# Designing a helical minibinder against cytochrome c oxidase cbb3-type subunit III: substitutions at a helix-and-loop surface

The surface covered here has greasy patches and charged edges. On the target, helix residues L49, E50, I53, E73, A76, L77, Y80 and A81 sit beside loop residues K46, G64, P65, L66, K67, D68 and A69. The target is the cytochrome C oxidase, cbb3-type, subunit III, from Sphingomonas sp. YR710, possibly a single domain of it.

Target sequence: MKNKQSPSPSGFHPSREPTHLTPTIMSRKTGWSVPYCSMMLTGARKVPLERAIIIYETTGAKMGPLKDATDAEIAALCHYAHGHSG

The binder is a 94-residue helical minibinder, and this was the first template.

Starting binder sequence: SGELSEEEFERLVNEMVDQIAEHLTSRDLFALFDLLSAMPRRFLKRAYNKMARKLRRRLRRKLKSKRDRRMAMEAFKLIYKLVMAEKAREEAAQ

A model of the two together, with the target as the first chain:
Amino acid sequence: MKNKQSPSPSGFHPSREPTHLTPTIMSRKTGWSVPYCSMMLTGARKVPLERAIIIYETTGAKMGPLKDATDAEIAALCHYAHGHSG
Amino acid sequence: SGELSEEEFERLVNEMVDQIAEHLTSRDLFALFDLLSAMPRRFLKRAYNKMARKLRRRLRRKLKSKRDRRMAMEAFKLIYKLVMAEKAREEAAQ
Repeated sequence: MKNKQSPSPSGFHPSREPTHLTPTIMSRKTGWSVPYCSMMLTGARKVPLERAIIIYETTGAKMGPLKDATDAEIAALCHYAHGHSG
Repeated sequence: SGELSEEEFERLVNEMVDQIAEHLTSRDLFALFDLLSAMPRRFLKRAYNKMARKLRRRLRRKLKSKRDRRMAMEAFKLIYKLVMAEKAREEAAQ
């Protein structure tokens, strides 16, 4: 399952700067199963807004309803979703 | 008529406004997104306008802070924008 998203996975190169979100990486950051994450990444499963927010917060990727949202818009939504401390 | 009767429309709008105004939580925002996403697109602007009016009135009674009321209305408007964007993407994919 791993390292299939890279066209040339040569082992000596430095860490890749652009983050490519794989099912394994998403699973590790969210705690969800690899098959579930795979289905959302391929489009086989719709991404609910709640899950899209978690994906954004843990990976930086914009998925589902957040796909065309700006970072500022998502930050405002996340701020409200976490409620007020005070 | 069509997919949604006027009676069903009014009921859904009133129930959602009551739920949002009572809790104002992230769970309510997610429920709002789900409700609006399930509505046929032709009802969305009308639902948004009715909900916004009702919600603003209820928030004035429930939340004393102008800042908190403003933040709640901003979150509500953002949910509507996200729903409209998703529906536009889905229609383009057909």

Everything below, structures and outcomes alike, was computed; nothing was measured in an assay.

In the starting model, the binder's helix 2 placed F30 against the target's L49, E50 and I53, and F33 against L49 and P65. Helix 4 supplied L78 against E73 and L77, L82 against L66, and a charged series: K81 paired with E73, R89 with D68, and E90 with K46. Near the target's Y80 and A81 sat the binder's L24, S26, L29 and A75. Each variant below was built on the best design so far.

## S26->T + E86->R + R89->N

The variant with S26->T, E86->R and R89->N came out far behind in the prediction, so the template stayed. S26 had hydrogen-bonded to the backbone of the target's A81, E86 had lightly touched K46, G64 and P65, and R89 had paired with D68 while bonding to G64's backbone. The model found no reliable bound arrangement for the variant. One likely factor is charge: E86->R put a positive group near the target's K46, and R89->N gave up the partner of D68.

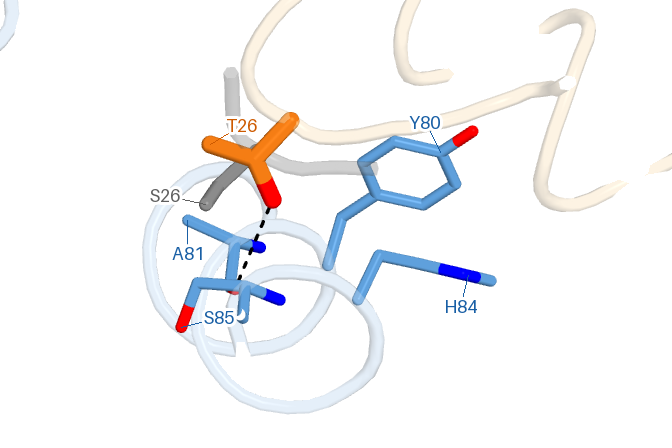
S26->T on the binder, with the old side chain in gray, the new one in orange and the target's Y80, A81, H84 and S85 in blue. The close-ups each come from a single predicted structure, whose polar contacts are dashed; the description keeps to bonds found in a majority of the models.

## F30->L + L82->E + E90->D

With F30->L, L82->E and E90->D together, the variant was expected to be a much weaker binder, and the template was kept. F30 had covered the target's L49, E50 and I53, L82 had rested on L66, and E90 had paired with K46. No trustworthy pose replaced these contacts. Placing a charge at 82, against a greasy patch, probably hurt, but the three substitutions cannot be separated.

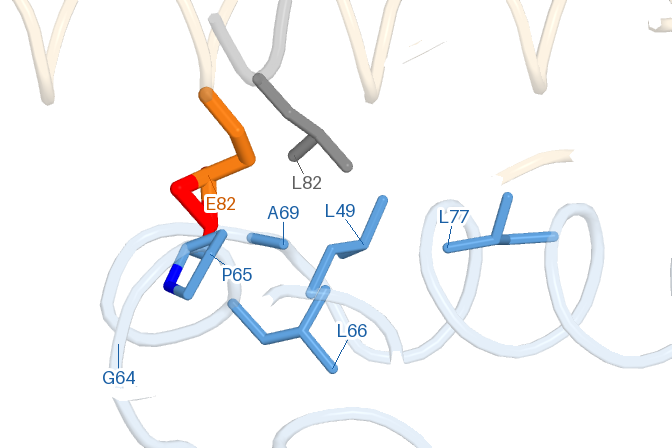
L82->E on the binder, with the target's L49, G64, P65, L66, A69 and L77.

## E86->R + E90->N

E86->R plus E90->N fell far behind the template in the prediction, and was not carried forward. Both positions lie on helix 4 near the target's K46, which E90 had held in a salt bridge. The variant removed two negative charges there and added a positive one, which plausibly left K46 facing repulsion instead of a partner. The modelled complex was too uncertain to show what became of the contacts.

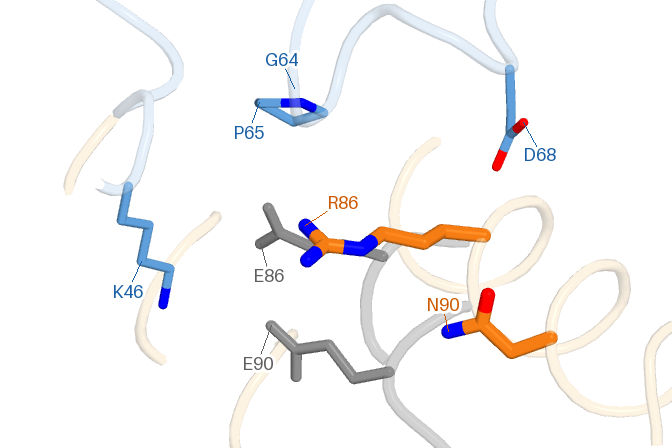
E86->R and E90->N on the binder, with the target's K46, G64, P65 and D68.

## S26->V + F33->Y + L78->G

This variant, S26->V with F33->Y and L78->G, came out behind in the prediction, though not drastically, and the template held. V26 still lay against the target's A81 but lost the side-chain hydrogen bond to its backbone. Y33 kept the same neighbors as F33, L49 and P65. G78, however, lost its hold on E73 and L77, while the binder's L82 picked up L49. Glycine has no side chain to cover a greasy residue such as L77, which may be much of the story.

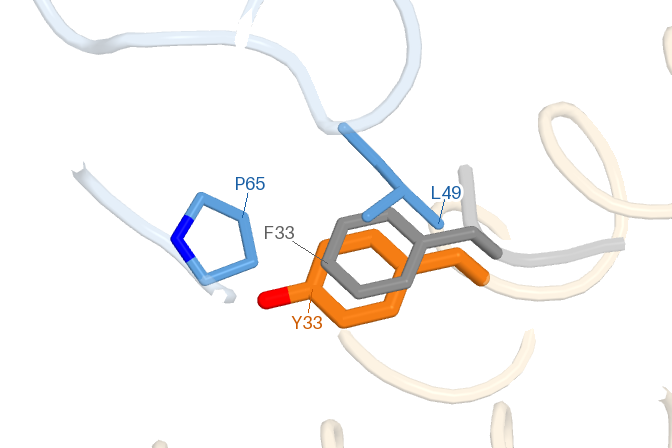
F33->Y on the binder, with the target's L49 and P65.

## S26->Q + R89->F + E90->I

Combining S26->Q, R89->F and E90->I gave what was expected to be a much weaker binder; the template did not change. R89 and E90 had answered opposite charges on the target, D68 and K46 respectively, and S26 had bonded to A81's backbone. Phenylalanine and isoleucine cannot form salt bridges, so the loss of both charge pairs is a reasonable suspect. No dependable pose was predicted, and the share owed to S26->Q is unknown.

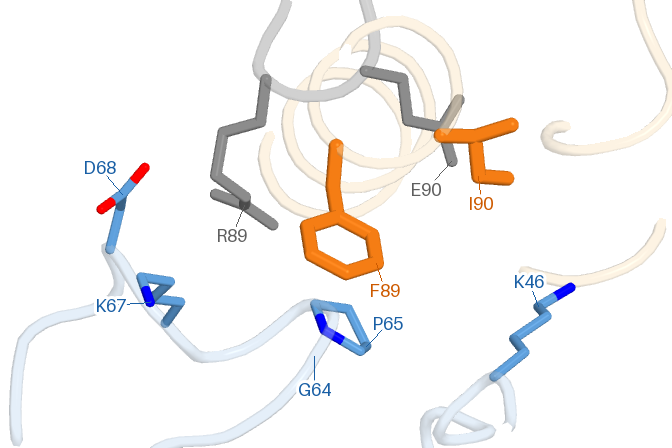
R89->F and E90->I on the binder, with the target's K46, G64, P65, K67 and D68.

## M71->L + L82->H + E90->Q

M71->L, L82->H and E90->Q together landed far behind in the prediction, leaving the template in place. M71 had only grazed the target's Y80, whereas L82 sat on L66 and E90 was paired with K46. Glutamine is about the size of glutamate but lacks its charge, so the K46 salt bridge was no longer available. That, along with a more polar side chain at 82, may explain the missing confident pose.

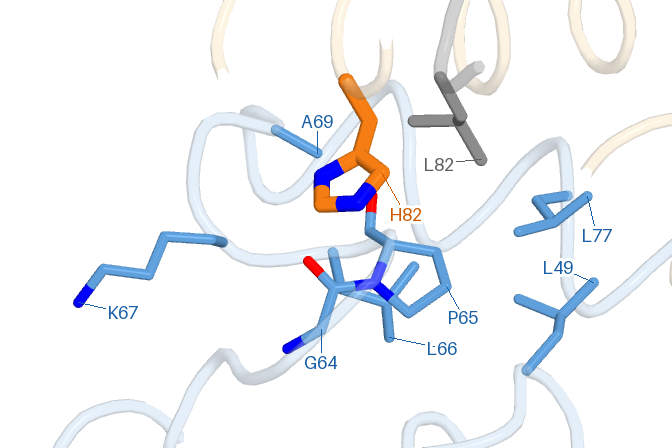
L82->H on the binder, with the target's L49, G64, P65, L66, K67, A69 and L77.

## L24->F + R89->Y

The variant carrying L24->F and R89->Y was predicted to bind far less well, and the template stood. L24, on helix 1, had used its backbone to hydrogen-bond with the target's Y80. R89 had met D68 through charge, bonded to G64's backbone and lain along K67. Tyrosine is polar but uncharged, so it could not replace the salt bridge to D68. How much the bulkier residue at 24 added is unclear, since the bound arrangement was itself in doubt.

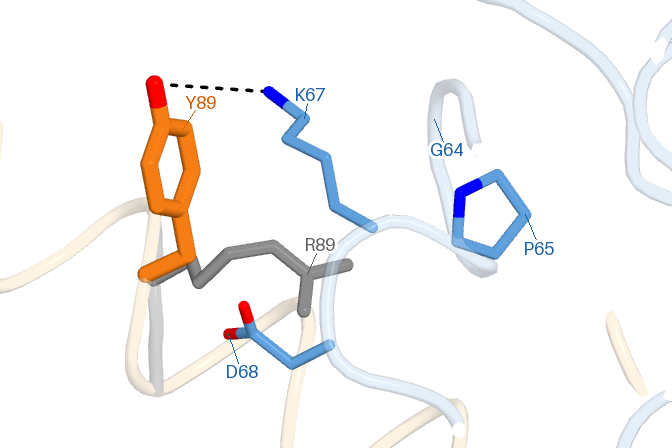
R89->Y on the binder, with the target's G64, P65, K67 and D68.

## E74->K + L78->I + K81->R

E74->K, L78->I and K81->R together came out ahead in the prediction, and this variant became the template. K74 now lay against the target's A76, where E74 had made no steady contact. I78 kept L78's place on E73 and L77. R81 preserved the salt bridge with E73 and added a hydrogen bond to D68's backbone. Nearby, the binder's I79 reached L77, L82 reached A69 and A85 reached D68. Arginine's several hydrogen-bonding groups probably let it serve both partners, though the gain belongs to the set.

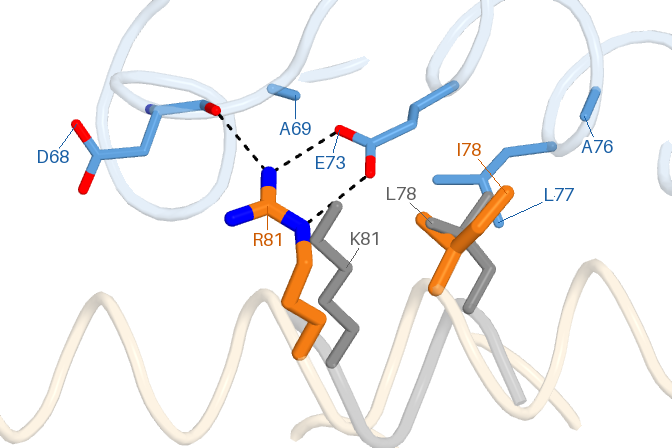
L78->I and K81->R on the binder, with the target's D68, A69, E73, A76 and L77.

## L24->A + L82->H

With L24->A and L82->H, the new template's variant was expected to be a much weaker binder, so it was dropped. L24 had still offered its backbone to the target's Y80, and L82 now covered A69. Neither contact could be traced afterwards, because no confident pose emerged. Both substitutions cut greasy surface, one by shrinking the side chain and the other by making it more polar, which is a plausible cause.

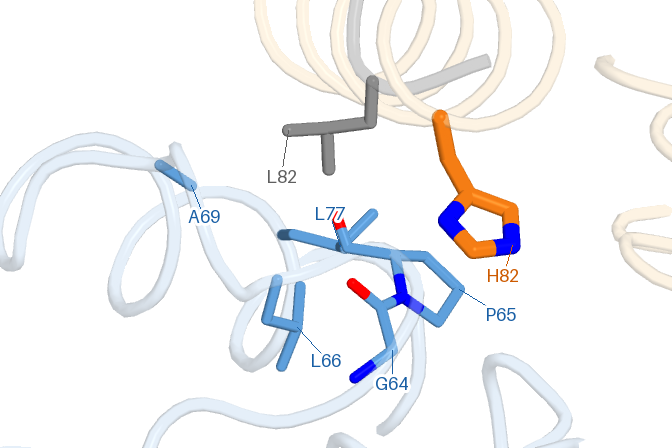
L82->H on the binder, with the target's G64, P65, L66, A69 and L77.

## L24->E + S26->G + A85->F

L24->E, S26->G and A85->F left the variant behind in the prediction, and the template remained. E24 lost the backbone hydrogen bond to the target's Y80. G26 swapped packing on A81 for a backbone-to-backbone hydrogen bond with it, and F85 stayed on D68 as A85 had. The binder's H23 moved onto Y80, but R81 lost its bond to D68's backbone. A charged side chain at 24 may suit the neighborhood of Y80's ring poorly.

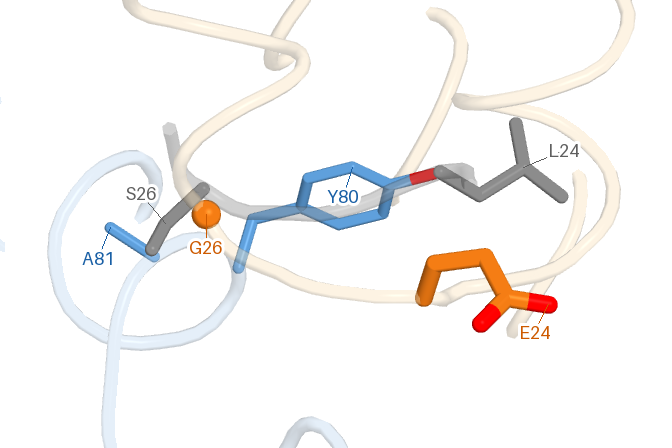
S26->G and L24->E on the binder, with the target's Y80 and A81.

## L29->F + R89->I

The pair L29->F and R89->I was expected to be a weaker binder than the template, which was retained. F29 shifted from the target's Y80 to L49, L77 and A81, and the binder's R27 took up a place on Y80. I89 made no steady contact, so the D68 salt bridge and the bond to G64's backbone both disappeared. S26 and A85 also let go of A81 and D68. Losing the charge at 89 is the likeliest cost, given that F29 still found greasy neighbors.

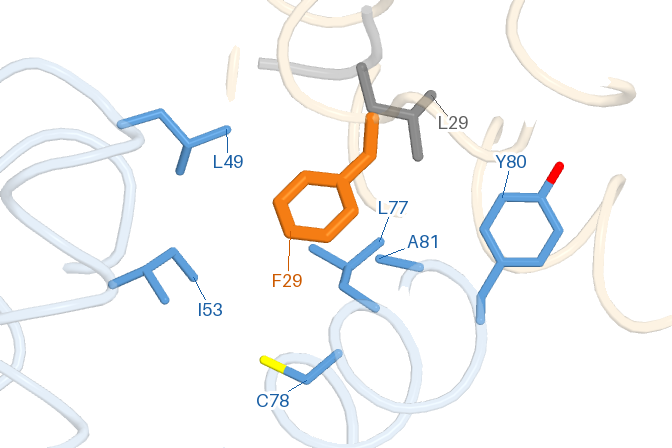
L29->F on the binder, with the target's L49, I53, L77, C78, Y80 and A81.

## T25->V + L82->I

T25->V with L82->I moved ahead of the template in the prediction and replaced it. V25 itself still only brushed the target's Y80. I82 traded A69 for P65, another nonpolar neighbor. The larger changes lay elsewhere: the binder's R27 hydrogen-bonded to Y80's backbone and lay against that residue, and M71 joined it there, while S26 lost A81 and A85 lost D68. The fuller cover over Y80 may account for the gain, but neither substitution can be credited alone.

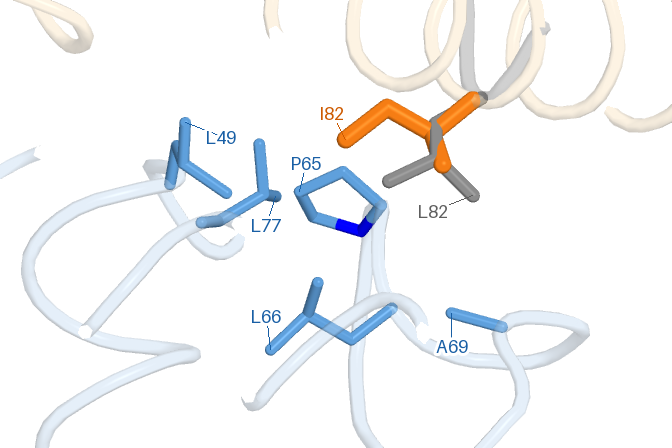
L82->I on the binder, with the target's L49, P65, L66, A69 and L77.

## M71->R + I78->H

M71->R plus I78->H dropped far behind in the prediction, and the template was unchanged. The contacts do little to explain so large a fall. R71 stayed on the target's Y80, H78 stayed on E73 and L77, and the one listed loss was K74's contact with A76. Histidine is more polar than isoleucine and may be a poorer match for L77, but that is only a guess.

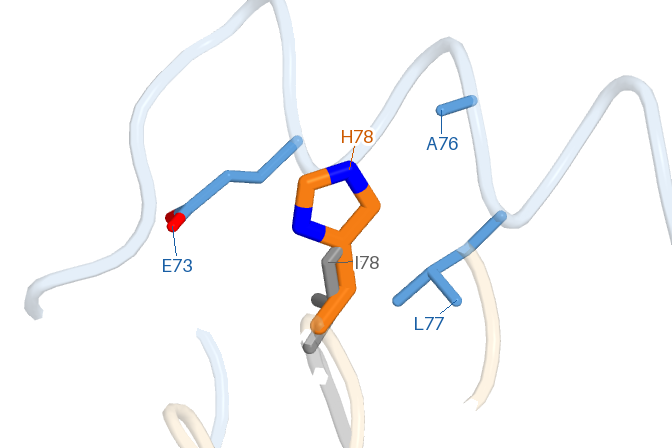
I78->H on the binder, with the target's E73, A76 and L77.

## R81->M + E86->I

The variant with R81->M and E86->I was expected to be a much weaker binder, and the template was kept. M81 made no steady contact, ending the salt bridge with the target's E73. I86 remained on P65, but the binder's R89 lost its hydrogen bond to G64's backbone. Methionine has no charge to offer E73, which probably mattered, while the part played by losing E86's negative charge cannot be isolated.

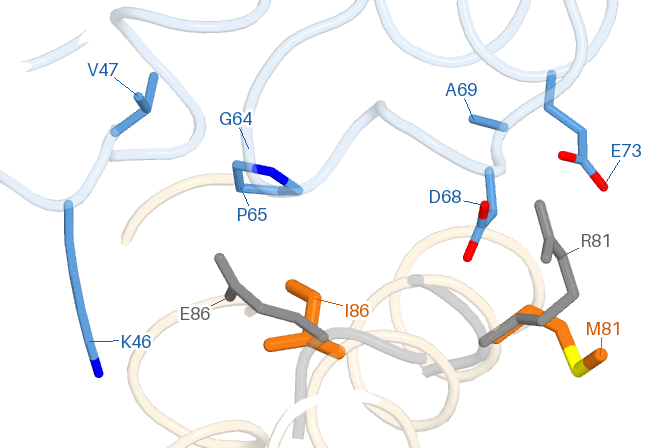
E86->I and R81->M on the binder, with the target's K46, V47, G64, P65, D68, A69 and E73.

## L63->F + M71->E + I82->L

L63->F, M71->E and I82->L together pulled ahead in the prediction, and the variant became the template. F63, in a binder loop, lightly touched the target's Y80, where L63 had made no steady contact. E71 stayed on Y80 just as M71 had, and L82 went back from P65 to A69. These are modest shifts that only partly explain the gain; the larger aromatic ring at 63 reaching Y80 may have helped.

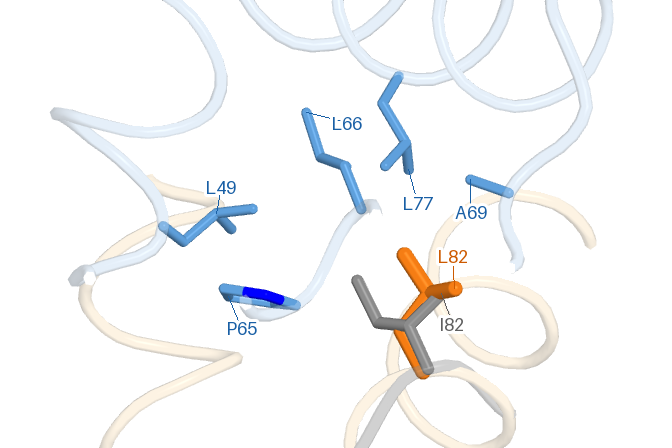
I82->L on the binder, with the target's L49, P65, L66, A69 and L77.

## A72->Q + A75->V + E86->F

A72->Q, A75->V and E86->F made a variant that sat far behind in the prediction, so the template carried on. Q72 kept A72's contact with the target's Y80 and even added a hydrogen bond, and V75 stayed on Y80 too. Yet the binder's L24 lost its packing there, and F86 held P65 more loosely than E86 had. Larger side chains at 72 and 75 may have crowded the space around Y80, so an extra hydrogen bond did not rescue the variant.

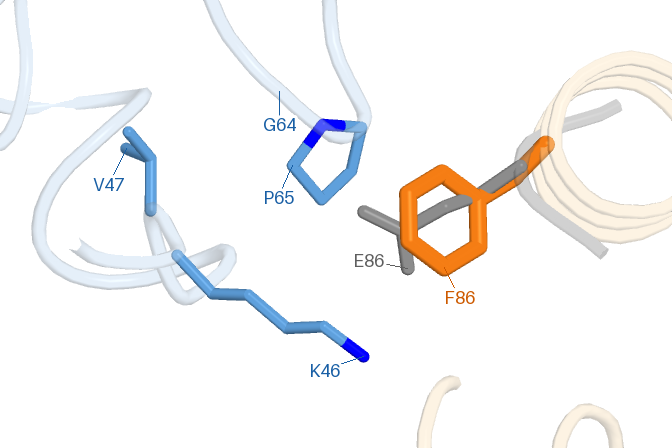
E86->F on the binder, with the target's K46, V47, G64 and P65.

## E71->D + R89->I

E71->D and R89->I put the variant behind the template in the prediction, and it was not adopted. D71 retained the contact with the target's Y80. I89 only skimmed D68, giving up the salt bridge, the hydrogen bond to G64's backbone and the packing on K67. An uncharged side chain facing D68 is the more likely weakness, although the shorter acid at 71 cannot be cleared.

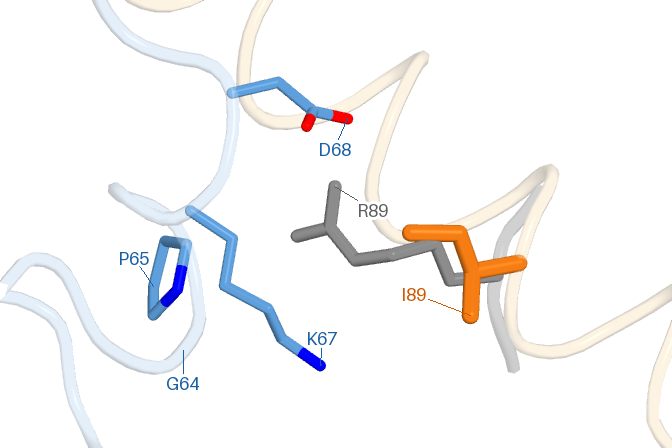
R89->I on the binder, with the target's G64, P65, K67 and D68.

## The best design

The overall best was the variant that brought in L63->F, M71->E and I82->L. Relative to the start it carries T25->V, L63->F, M71->E, E74->K, L78->I and K81->R, with position 82 back to leucine. It is predicted to be a far stronger binder than the starting design, with a confident modelled interface.

Final binder sequence: SGELSEEEFERLVNEMVDQIAEHLVSRDLFALFDLLSAMPRRFLKRAYNKMARKLRRRLRRKFKSKRDRREAMKAFKIIYRLVMAEKAREEAAQ

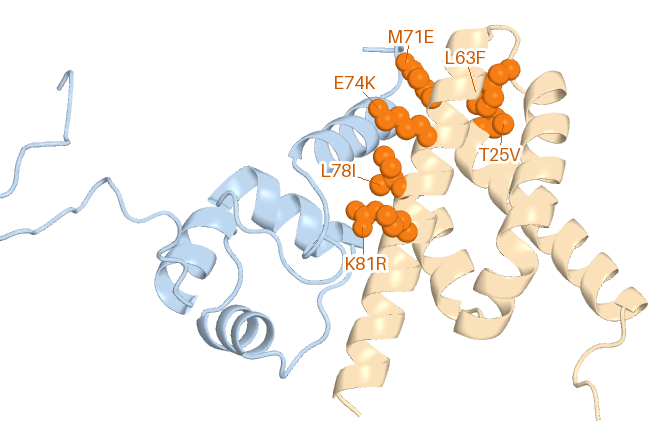
The whole final complex, with the target in pale blue, the binder in pale orange and the side chains that differ from the start as orange spheres.

## What this target wants from a binder

The predictions favor charges matched to the target's edges. Arginine at binder position 89 answers D68, and asparagine, phenylalanine, tyrosine and isoleucine there all came in variants that fell behind. Glutamate at 90 answers K46; aspartate, asparagine, isoleucine and glutamine fared no better, always alongside other substitutions. Position 81 needs a positive charge for E73, with arginine in the best design. Glutamate at 86 also looks worth keeping, since arginine, isoleucine and phenylalanine all appeared in much weaker predicted binders.

Between those charges, the target wants greasy cover. Leucine or isoleucine suits 78, over L77, and 82, near A69 and P65; glycine or histidine at 78, and glutamate or histidine at 82, came with losses. F30 and F33 cover L49 and its neighbors, though each was tested only once and in company.

Around Y80, the predictions favor keeping L24, L29, A72 and A75, with R27 bonding to Y80's backbone. Position 71 is harder to read: glutamate came with a gain, while arginine, leucine and aspartate came with losses, and the contacts do not say why. The main things to avoid are uncharged residues opposite D68, K46 or E73, positive charge near K46, and polar or missing side chains over L77 and A69. Most substitutions were tested in groups, so these are leanings to test singly, not settled rules.